Designing a minibinder against FlgA

The target was the flagellar basal body P-ring formation protein FlgA from Ahrensia.

Target sequence: MARLSLCVLTGLLAVMPAYSVERVATAVRVIYPGQTIEADMVKIVELKREMPNAARSIQTLDALVGKVATKTILPNRLILPSAVIEGNIVEAGQNVRVVYETATISISLVGVALQDGIIGDVIRIRNQDSARIITGRISDDGTIYVSAL

Starting binder: SKKSKKISKEEFKKIIKKIFPILEEMNIHAKFSMSDDEDEDGENSPDIYMESLMEEFKNAMKIMIQFMPEEKQKKVKSLLDQLD

Structure prediction before any mutation:
Amino acid sequence: MARLSLCVLTGLLAVMPAYSVERVATAVRVIYPGQTIEADMVKIVELKREMPNAARSIQTLDALVGKVATKTILPNRLILPSAVIEGNIVEAGQNVRVVYETATISISLVGVALQDGIIGDVIRIRNQDSARIITGRISDDGTIYVSAL
Amino acid sequence: SKKSKKISKEEFKKIIKKIFPILEEMNIHAKFSMSDDEDEDGENSPDIYMESLMEEFKNAMKIMIQFMPEEKQKKVKSLLDQLD
Repeated sequence: MARLSLCVLTGLLAVMPAYSVERVATAVRVIYPGQTIEADMVKIVELKREMPNAARSIQTLDALVGKVATKTILPNRLILPSAVIEGNIVEAGQNVRVVYETATISISLVGVALQDGIIGDVIRIRNQDSARIITGRISDDGTIYVSAL
Repeated sequence: SKKSKKISKEEFKKIIKKIFPILEEMNIHAKFSMSDDEDEDGENSPDIYMESLMEEFKNAMKIMIQFMPEEKQKKVKSLLDQLD
């Protein structure tokens, strides 16, 4: 009993992504301020109607995962860019690699970060062996660079 | 030419060899690569080149000794003064 003339309808379902309803990111559960956003906390949904702020909202998971919520994010709501910030790459108390590097000199040590920070922040680092403190700039991999004088 | 500059290069290496063990005591790992601008007779302005290398090394050490106890800072500073 193969009334399969409806196979055309299943093909139509497969084209839903192309139909320009804005795709937005939303939370699957409440995300509280200070929480790092994980991939399992968010999803992409297709809007079935226009919404006033949808173009200004976050529309990809890549723009959310790894960020930190600055305010409560409710499920099934638009997530505006102001609701997230860059997650810290370095946390206070974390062991970090500290590097001074020029064309001729490479110096490295391990210290303890005294401040939280994101890429580009200048933070203080303590040497646990001497308790002395130096400042350096956070790089994208969490290494701290001390600039040449 | 000024063969004293070759003597200065050897003094520089000698001072580096005295400083690096102090850094290792503080778990500060350093590598220093001197350029092989050993051109035949030093007409490549070896005095200016060596002075630039010494200055770069001194600047690096001034930053790194901040991670050391005062006594080791004095020791490294004493060795650095021999470059002047």

Every structure and every effect on binding described here was computed rather than measured.

Mutant 1. With glycine in place of the binder's Gln66, computed binding stayed level with the starting design, which remained the baseline. The glutamine, in the second helix, had only grazed the target's Arg132, Ile133 and Ile134, so there was probably little to lose.

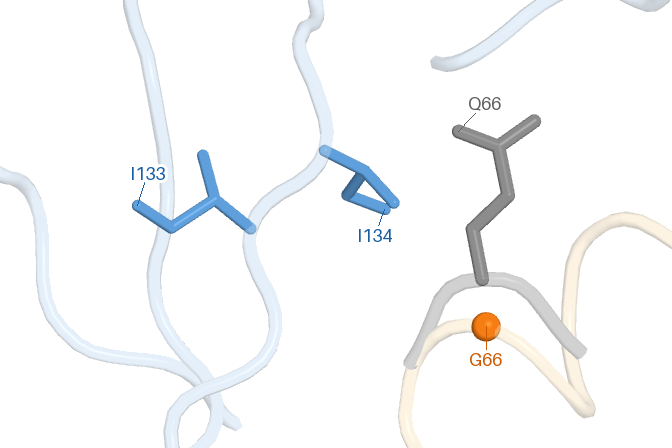
Glycine in place of Gln66 near the target's Ile133 and Ile134, with the old side chain gray, the new one orange and target residues blue. The close-ups each come from a single predicted structure, whose polar contacts are dashed; the text follows the consensus of the predictions, so the two can differ.

Mutant 2. Tryptophan in place of the binder's Phe67 gave a predicted gain and became the baseline. Both rings lay against the target's Leu109, Asn127 and Ile134, with backbone hydrogen bonds to Asn127 and Ser130. Tryptophan gave up Ile133 but reached Gly111, Ile125 and Arg126. Its broader ring probably covered this partly hydrophobic patch better, outweighing contacts lost by nearby binder residues with the target's Asp129 and Ser130.

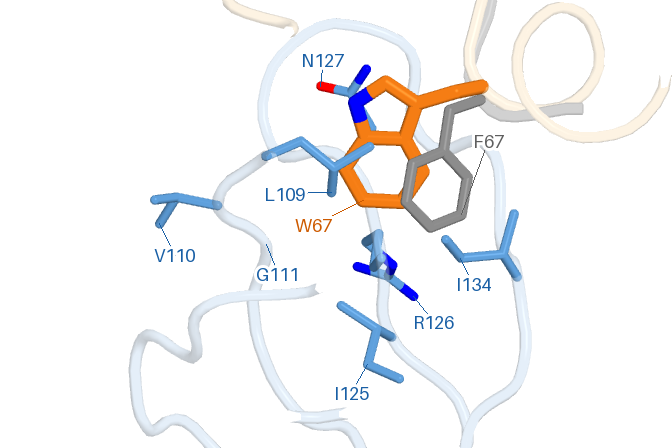
Tryptophan in place of Phe67, with target residues including Leu109, Ile125, Asn127 and Ile134.

Mutant 3. Tyrosine in place of Ser33, in a binder loop, left the ranking unchanged and was not kept. The ring added contact with the target's Thr104, but the hydrogen bond there joined the two backbones and formed with either side chain.

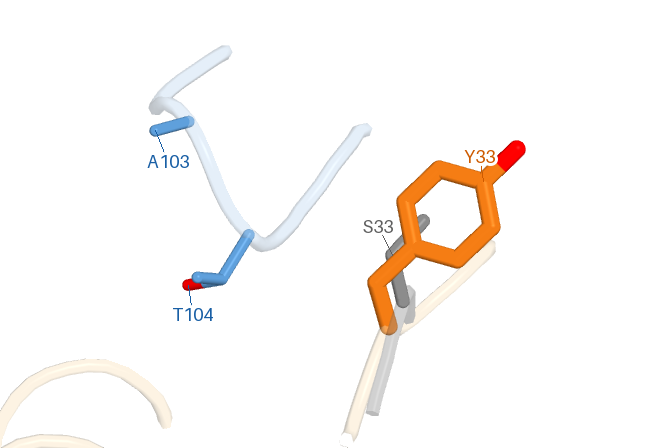
Tyrosine in place of Ser33, beside the target's Ala103 and Thr104.

Mutant 4. This binder had threonine in place of Lys31, valine in place of Ile63 and glutamate in place of Gln73. It was predicted to bind better, and all three swaps entered the baseline. Thr31 preserved the backbone bond to the target's Ser106, while Val63 still touched Tyr100 but lost Val146 and Ala148. In the third helix, Glu73 turned a glancing contact with the target's Arg132 into a salt bridge. That charge pair was a plausible cause, though no swap was tested alone.

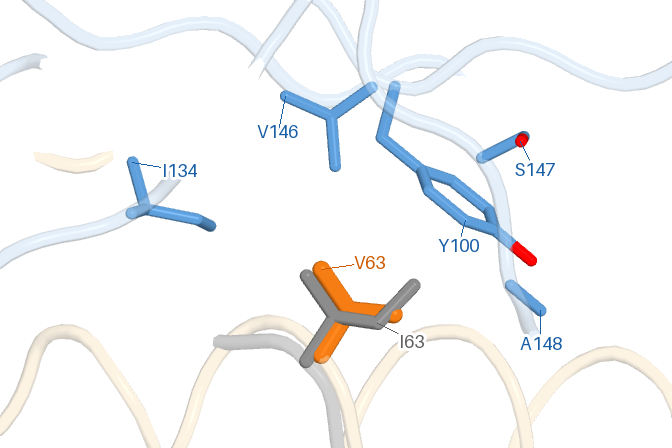
Valine in place of Ile63, with target residues including Tyr100, Val146 and Ala148.

Mutant 5. With valine in place of Ala30, tyrosine in place of Phe32 and glutamine in place of Pro69, the binder ranked far lower and was dropped. Val30 still met the target's Ile107, but Tyr32 largely withdrew from Thr104 and Ile105, and residue 69 shifted from Ser130 to Asp129. Extra bulk or a polar hydroxyl may have disturbed the fit of the binder's strand, although losing the rigid proline could also have mattered.

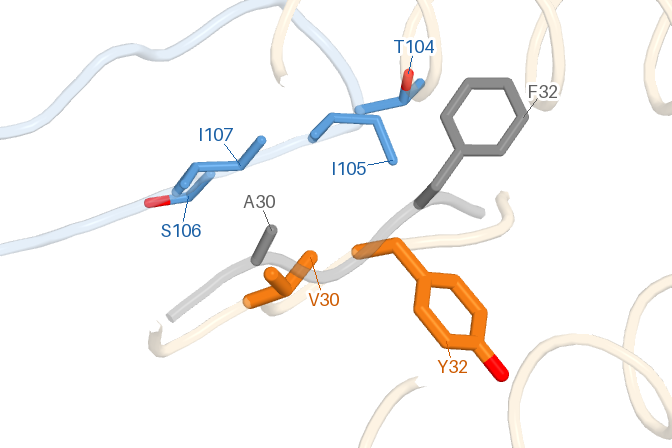
Valine in place of Ala30 and tyrosine in place of Phe32, along target residues Thr104 to Ile107.

Mutant 6. Aspartate in place of the binder's Met68 brought a large predicted loss and was discarded. This loop residue lost its backbone hydrogen bond to the target's Arg132, and neighboring Trp67 moved from Gly111, Ile125 and Arg126 toward Val98 and Tyr100. A short, charged side chain may have unsettled the loop; a nearby arginine did not guarantee a salt bridge.

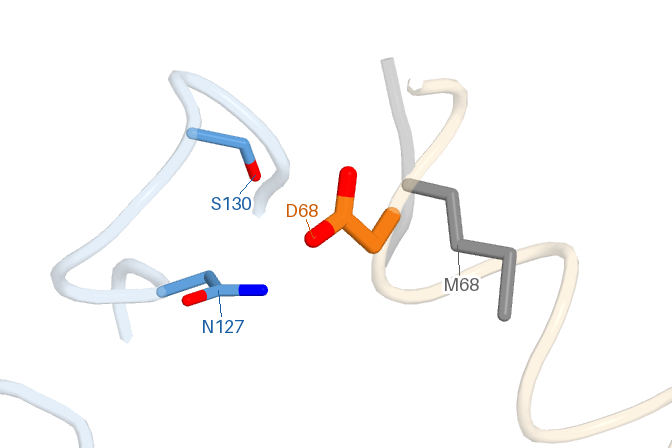
Aspartate in place of Met68, near the target's Asn127 and Ser130.

Mutant 7. Glutamate in place of the binder's Ser33 made no clear difference to predicted binding, so serine stayed. Close contact with the target's Thr104 diminished, but the backbone bond survived, again suggesting that the main chain mattered most here.

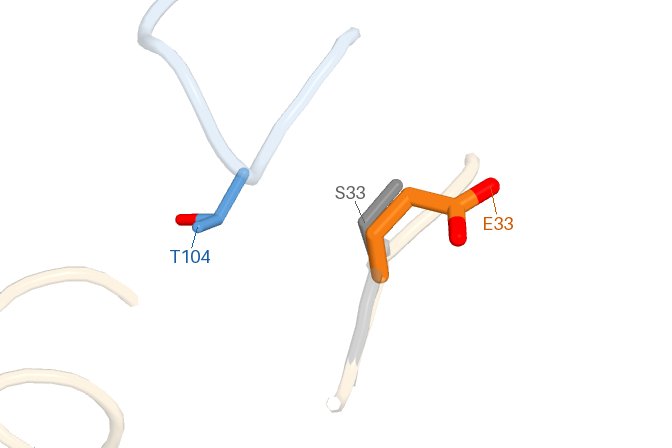
Glutamate in place of Ser33, beside the target's Thr104.

Mutant 8. A binder with tyrosine in place of Asn27, valine in place of Ile28 and aspartate in place of Ser33 ranked alongside the baseline and was not adopted. Residue 27 still only brushed the target, and Asp33 kept the bond to Thr104. Valine, branched and nonpolar like isoleucine, preserved the contact with the target's Leu109.

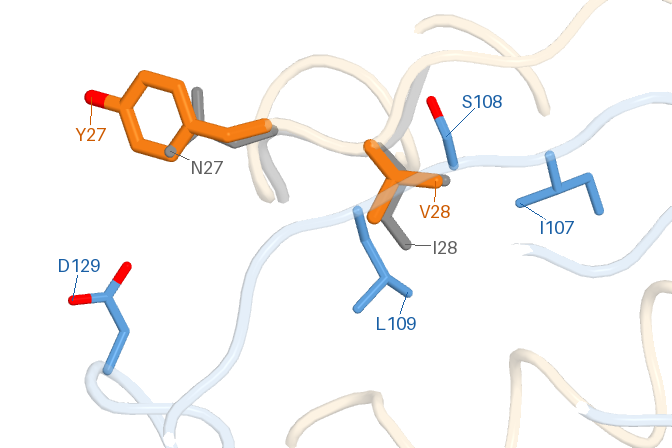
Valine in place of Ile28 and tyrosine in place of Asn27, near the target's Ser108, Leu109 and Asp129.

Mutant 9. Glycine in place of the binder's Gln66, now tried on the current baseline, again left computed binding steady and was not kept. Both residues made only marginal contact around the target's Arg132 and Ile133.

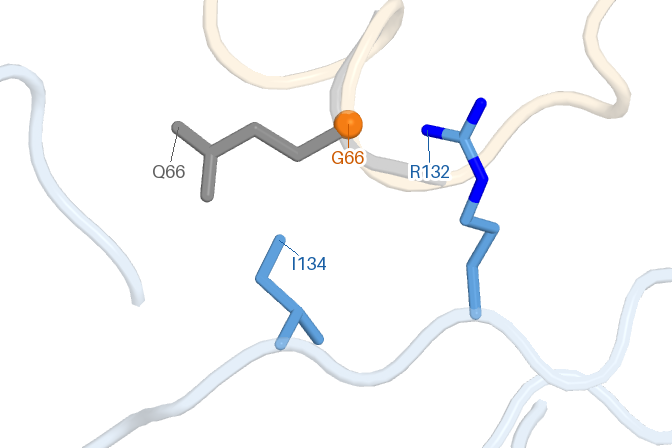
Glycine in place of Gln66, with the target's Arg132 and Ile134.

Mutant 10. Lysine in place of Glu10, in the binder's first helix, produced neither a predicted gain nor a loss, and the baseline stood. Neither side chain made lasting contact with the target, which probably explained why reversing the charge did so little.

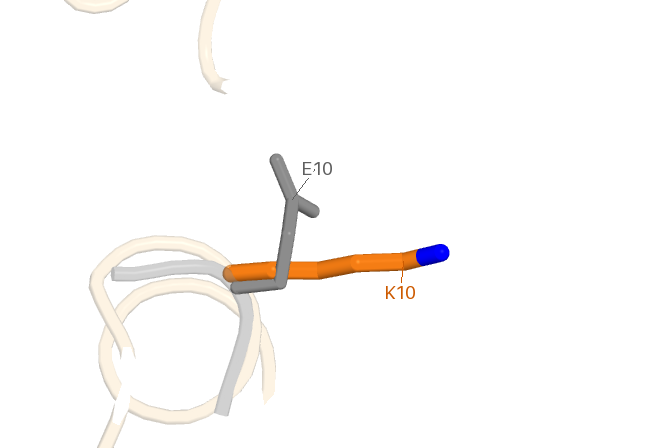
Lysine in place of Glu10, with no target residue close enough to draw.

Mutant 11. With lysine in place of His29, the binder held its rank, and histidine was retained. This strand residue paired with the target's Ser108 through the backbone, which lysine could do equally well.

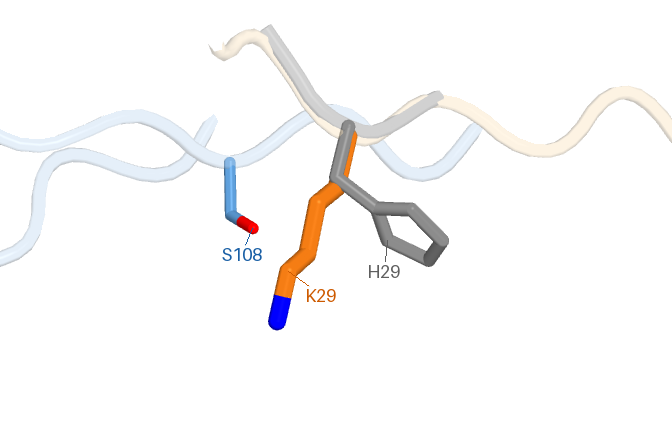
Lysine in place of His29, opposite the target's Ser108.

Mutant 12. Histidine in place of the binder's Ile28 sent computed binding sharply down and was set aside. It still touched the target's Leu109, but farther along, the binder's Phe32 and Ser33 loosened against Thr104, and Ala60 left Ile105. Since valine had been tolerated, a flat, polar ring probably fitted poorly where an aliphatic side chain belonged.

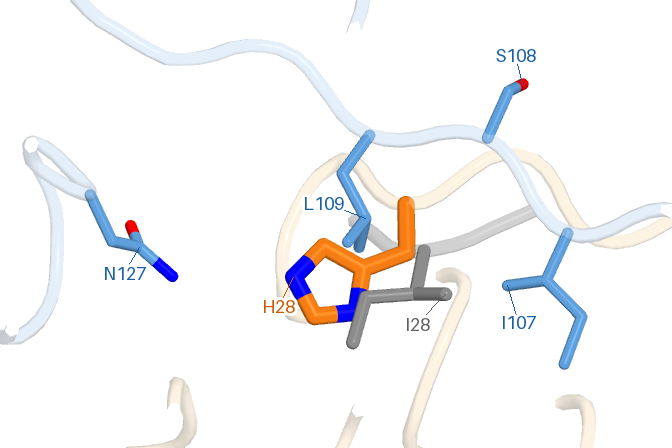
Histidine in place of Ile28, with the target's Ile107, Ser108, Leu109 and Asn127.

Mutant 13. Given asparagine in place of Trp67, the binder was predicted to bind much worse, so tryptophan stayed. The backbone bonds to the target's Asn127 and Ser130 persisted, as did contact with Leu109 and Ile134, but Gly111, Ile125 and Arg126 were out of reach. The order of tryptophan, then phenylalanine, with asparagine also well below tryptophan, suggested that this site rewarded a large nonpolar surface.

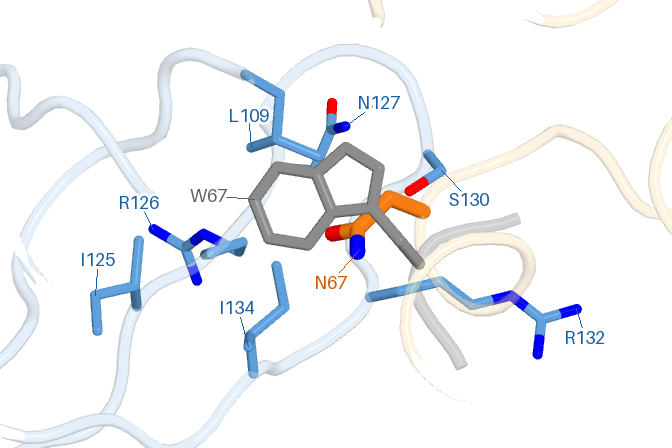
Asparagine in place of Trp67, with target residues including Leu109, Ile125, Asn127 and Ile134.

Mutant 14. Proline in place of His29, leucine in place of Phe32 and tryptophan in place of Gln66 together gave a large predicted loss, and none was kept. The binder's Trp66 gained a backbone hydrogen bond to the target's Arg132, while Leu32 held Ile105 but lost Thr104. Pro29 still bonded to Ser108, yet proline lacks a backbone NH and generally suits strands poorly. The swaps' separate effects could not be told apart.

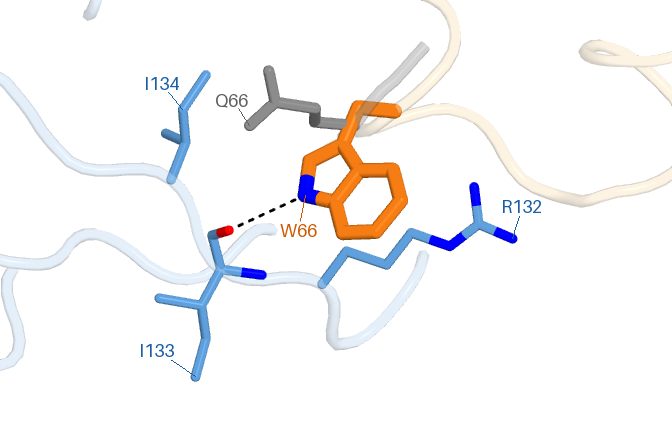
Tryptophan in place of Gln66, beside the target's Arg132, Ile133 and Ile134.

Mutant 15. Phenylalanine in place of Leu53, in the binder's second helix, ranked about the same and was not carried forward. The ring extended contact from the target's Thr104 to Ile105, but the binder's Phe32 lost Thr104 and its Phe57 lost Ile105. The extra bulk seemed only to redistribute the packing.

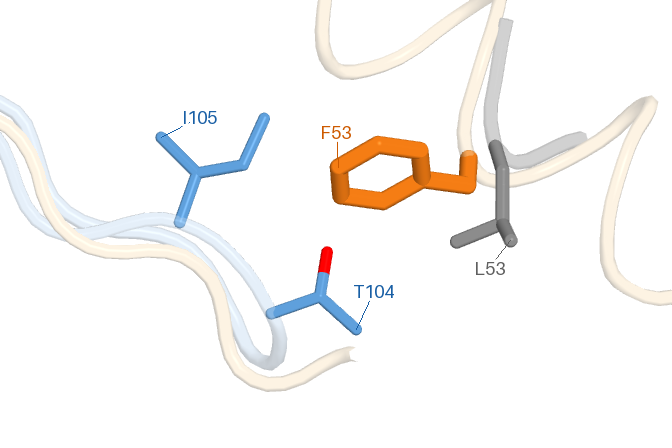
Phenylalanine in place of Leu53, against the target's Thr104 and Ile105.

Mutant 16. With lysine in place of His29, glutamate in place of Ser33 and valine in place of Glu56, predicted binding was essentially unchanged, as was the baseline. The backbone bonds held, but the binder's Val56 could not reproduce glutamate's hydrogen bonds to the target's Thr102 and Thr104. Those bonds appeared dispensable, perhaps because water could replace them.

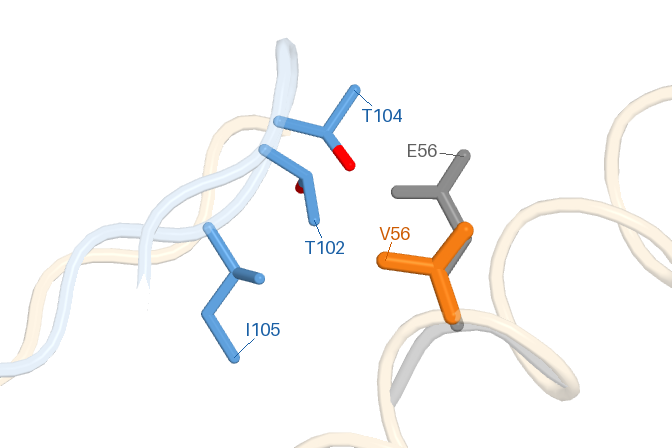
Valine in place of Glu56, near the target's Thr102, Thr104 and Ile105.

Mutant 17. Tyrosine in place of the binder's Thr31 moved computed binding neither up nor down and was not retained. Like lysine and threonine before it, tyrosine bonded to the target's Ser106 through the backbone, and its ring found no further partner.

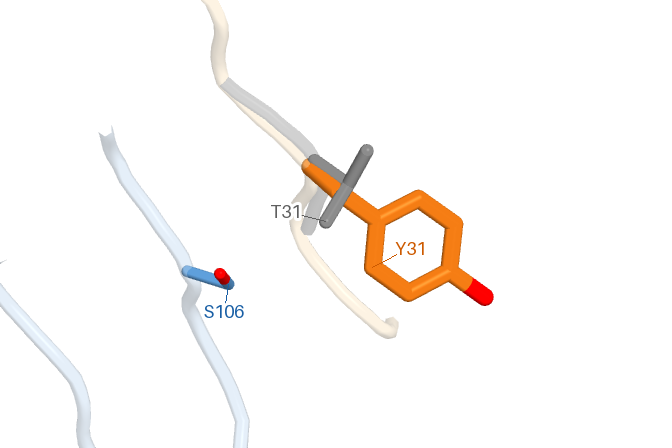
Tyrosine in place of Thr31, opposite the target's Ser106.

Mutant 18. Alanine in place of the binder's Met64 ranked higher and became the baseline. Methionine had rested against the target's Ile107 and Leu109, whereas alanine only skimmed Ile107. The binder's Val63 now reached Ile107, and its Met26 and Asn27 regained Asp129. Trp67 left Gly111, Ile125 and Arg126 and lay against Val98, Tyr100 and Ile107. Removing bulk may have let these neighbors settle better, although a similar tryptophan shift had accompanied the predicted loss in mutant 6.

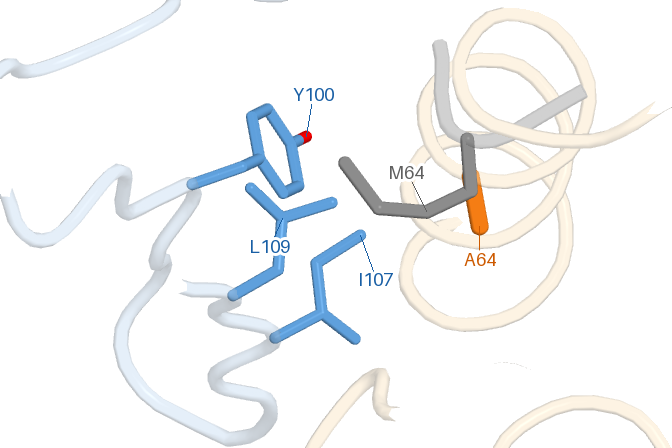
Alanine in place of Met64, with the target's Tyr100, Ile107 and Leu109.

Mutant 19. Lysine in place of Glu55 had no appreciable predicted effect and was not kept. Although it lay in the binder's second helix, which carried many contacts, this position had no consistent partner on the target with either charge.

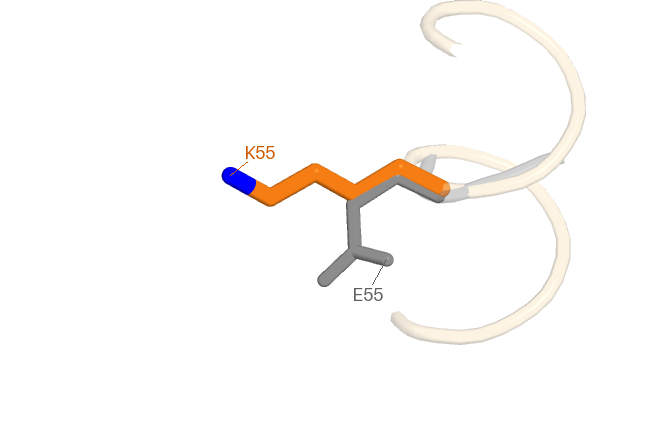
Lysine in place of Glu55, with no target residue near enough to draw.

The best design was mutant 18, which carried Thr31, Val63, Ala64, Trp67 and Glu73. It ranked far higher than the start, and its interface was predicted with confidence.

Final binder: SKKSKKISKEEFKKIIKKIFPILEEMNIHATFSMSDDEDEDGENSPDIYMESLMEEFKNAMKVAIQWMPEEKEKKVKSLLDQLD

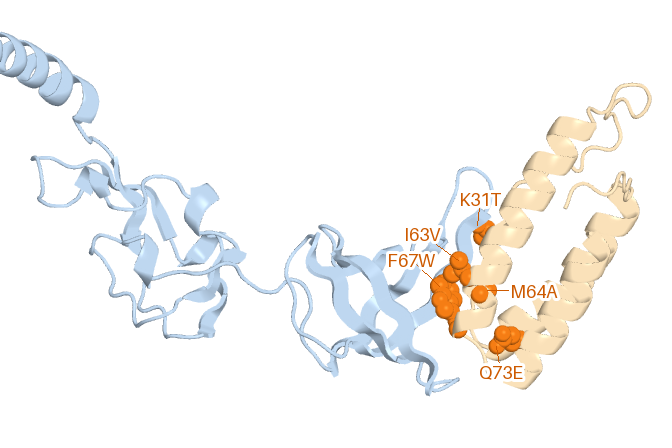
The whole final complex, with the target pale blue, the binder pale orange and side chains that differ from the start as orange spheres.

Against FlgA, the predictions favored a binder whose residues 29, 31 and 33 paired through the backbone with the target's Ser108, Ser106 and Thr104, with considerable freedom in their side chains. Beside this pairing, the best design used nonpolar residues: Ile28 against the target's Leu109, and Phe32, Phe57 and Ala60 against Ile105.

The clearest preferences were for a large aromatic at binder position 67, covering the hydrophobic surface around the target's Leu109 and Ile134, and a small side chain at 64. The predictions also favored keeping Met68, with its backbone bond to the target's Arg132, and probably an acidic residue at 73 to pair with that arginine.

The swaps to avoid, by these predictions, were histidine at binder position 28, asparagine at 67 and aspartate at 68. Replacing Phe32 or putting proline in the strand also called for caution, though these were tried only alongside other swaps.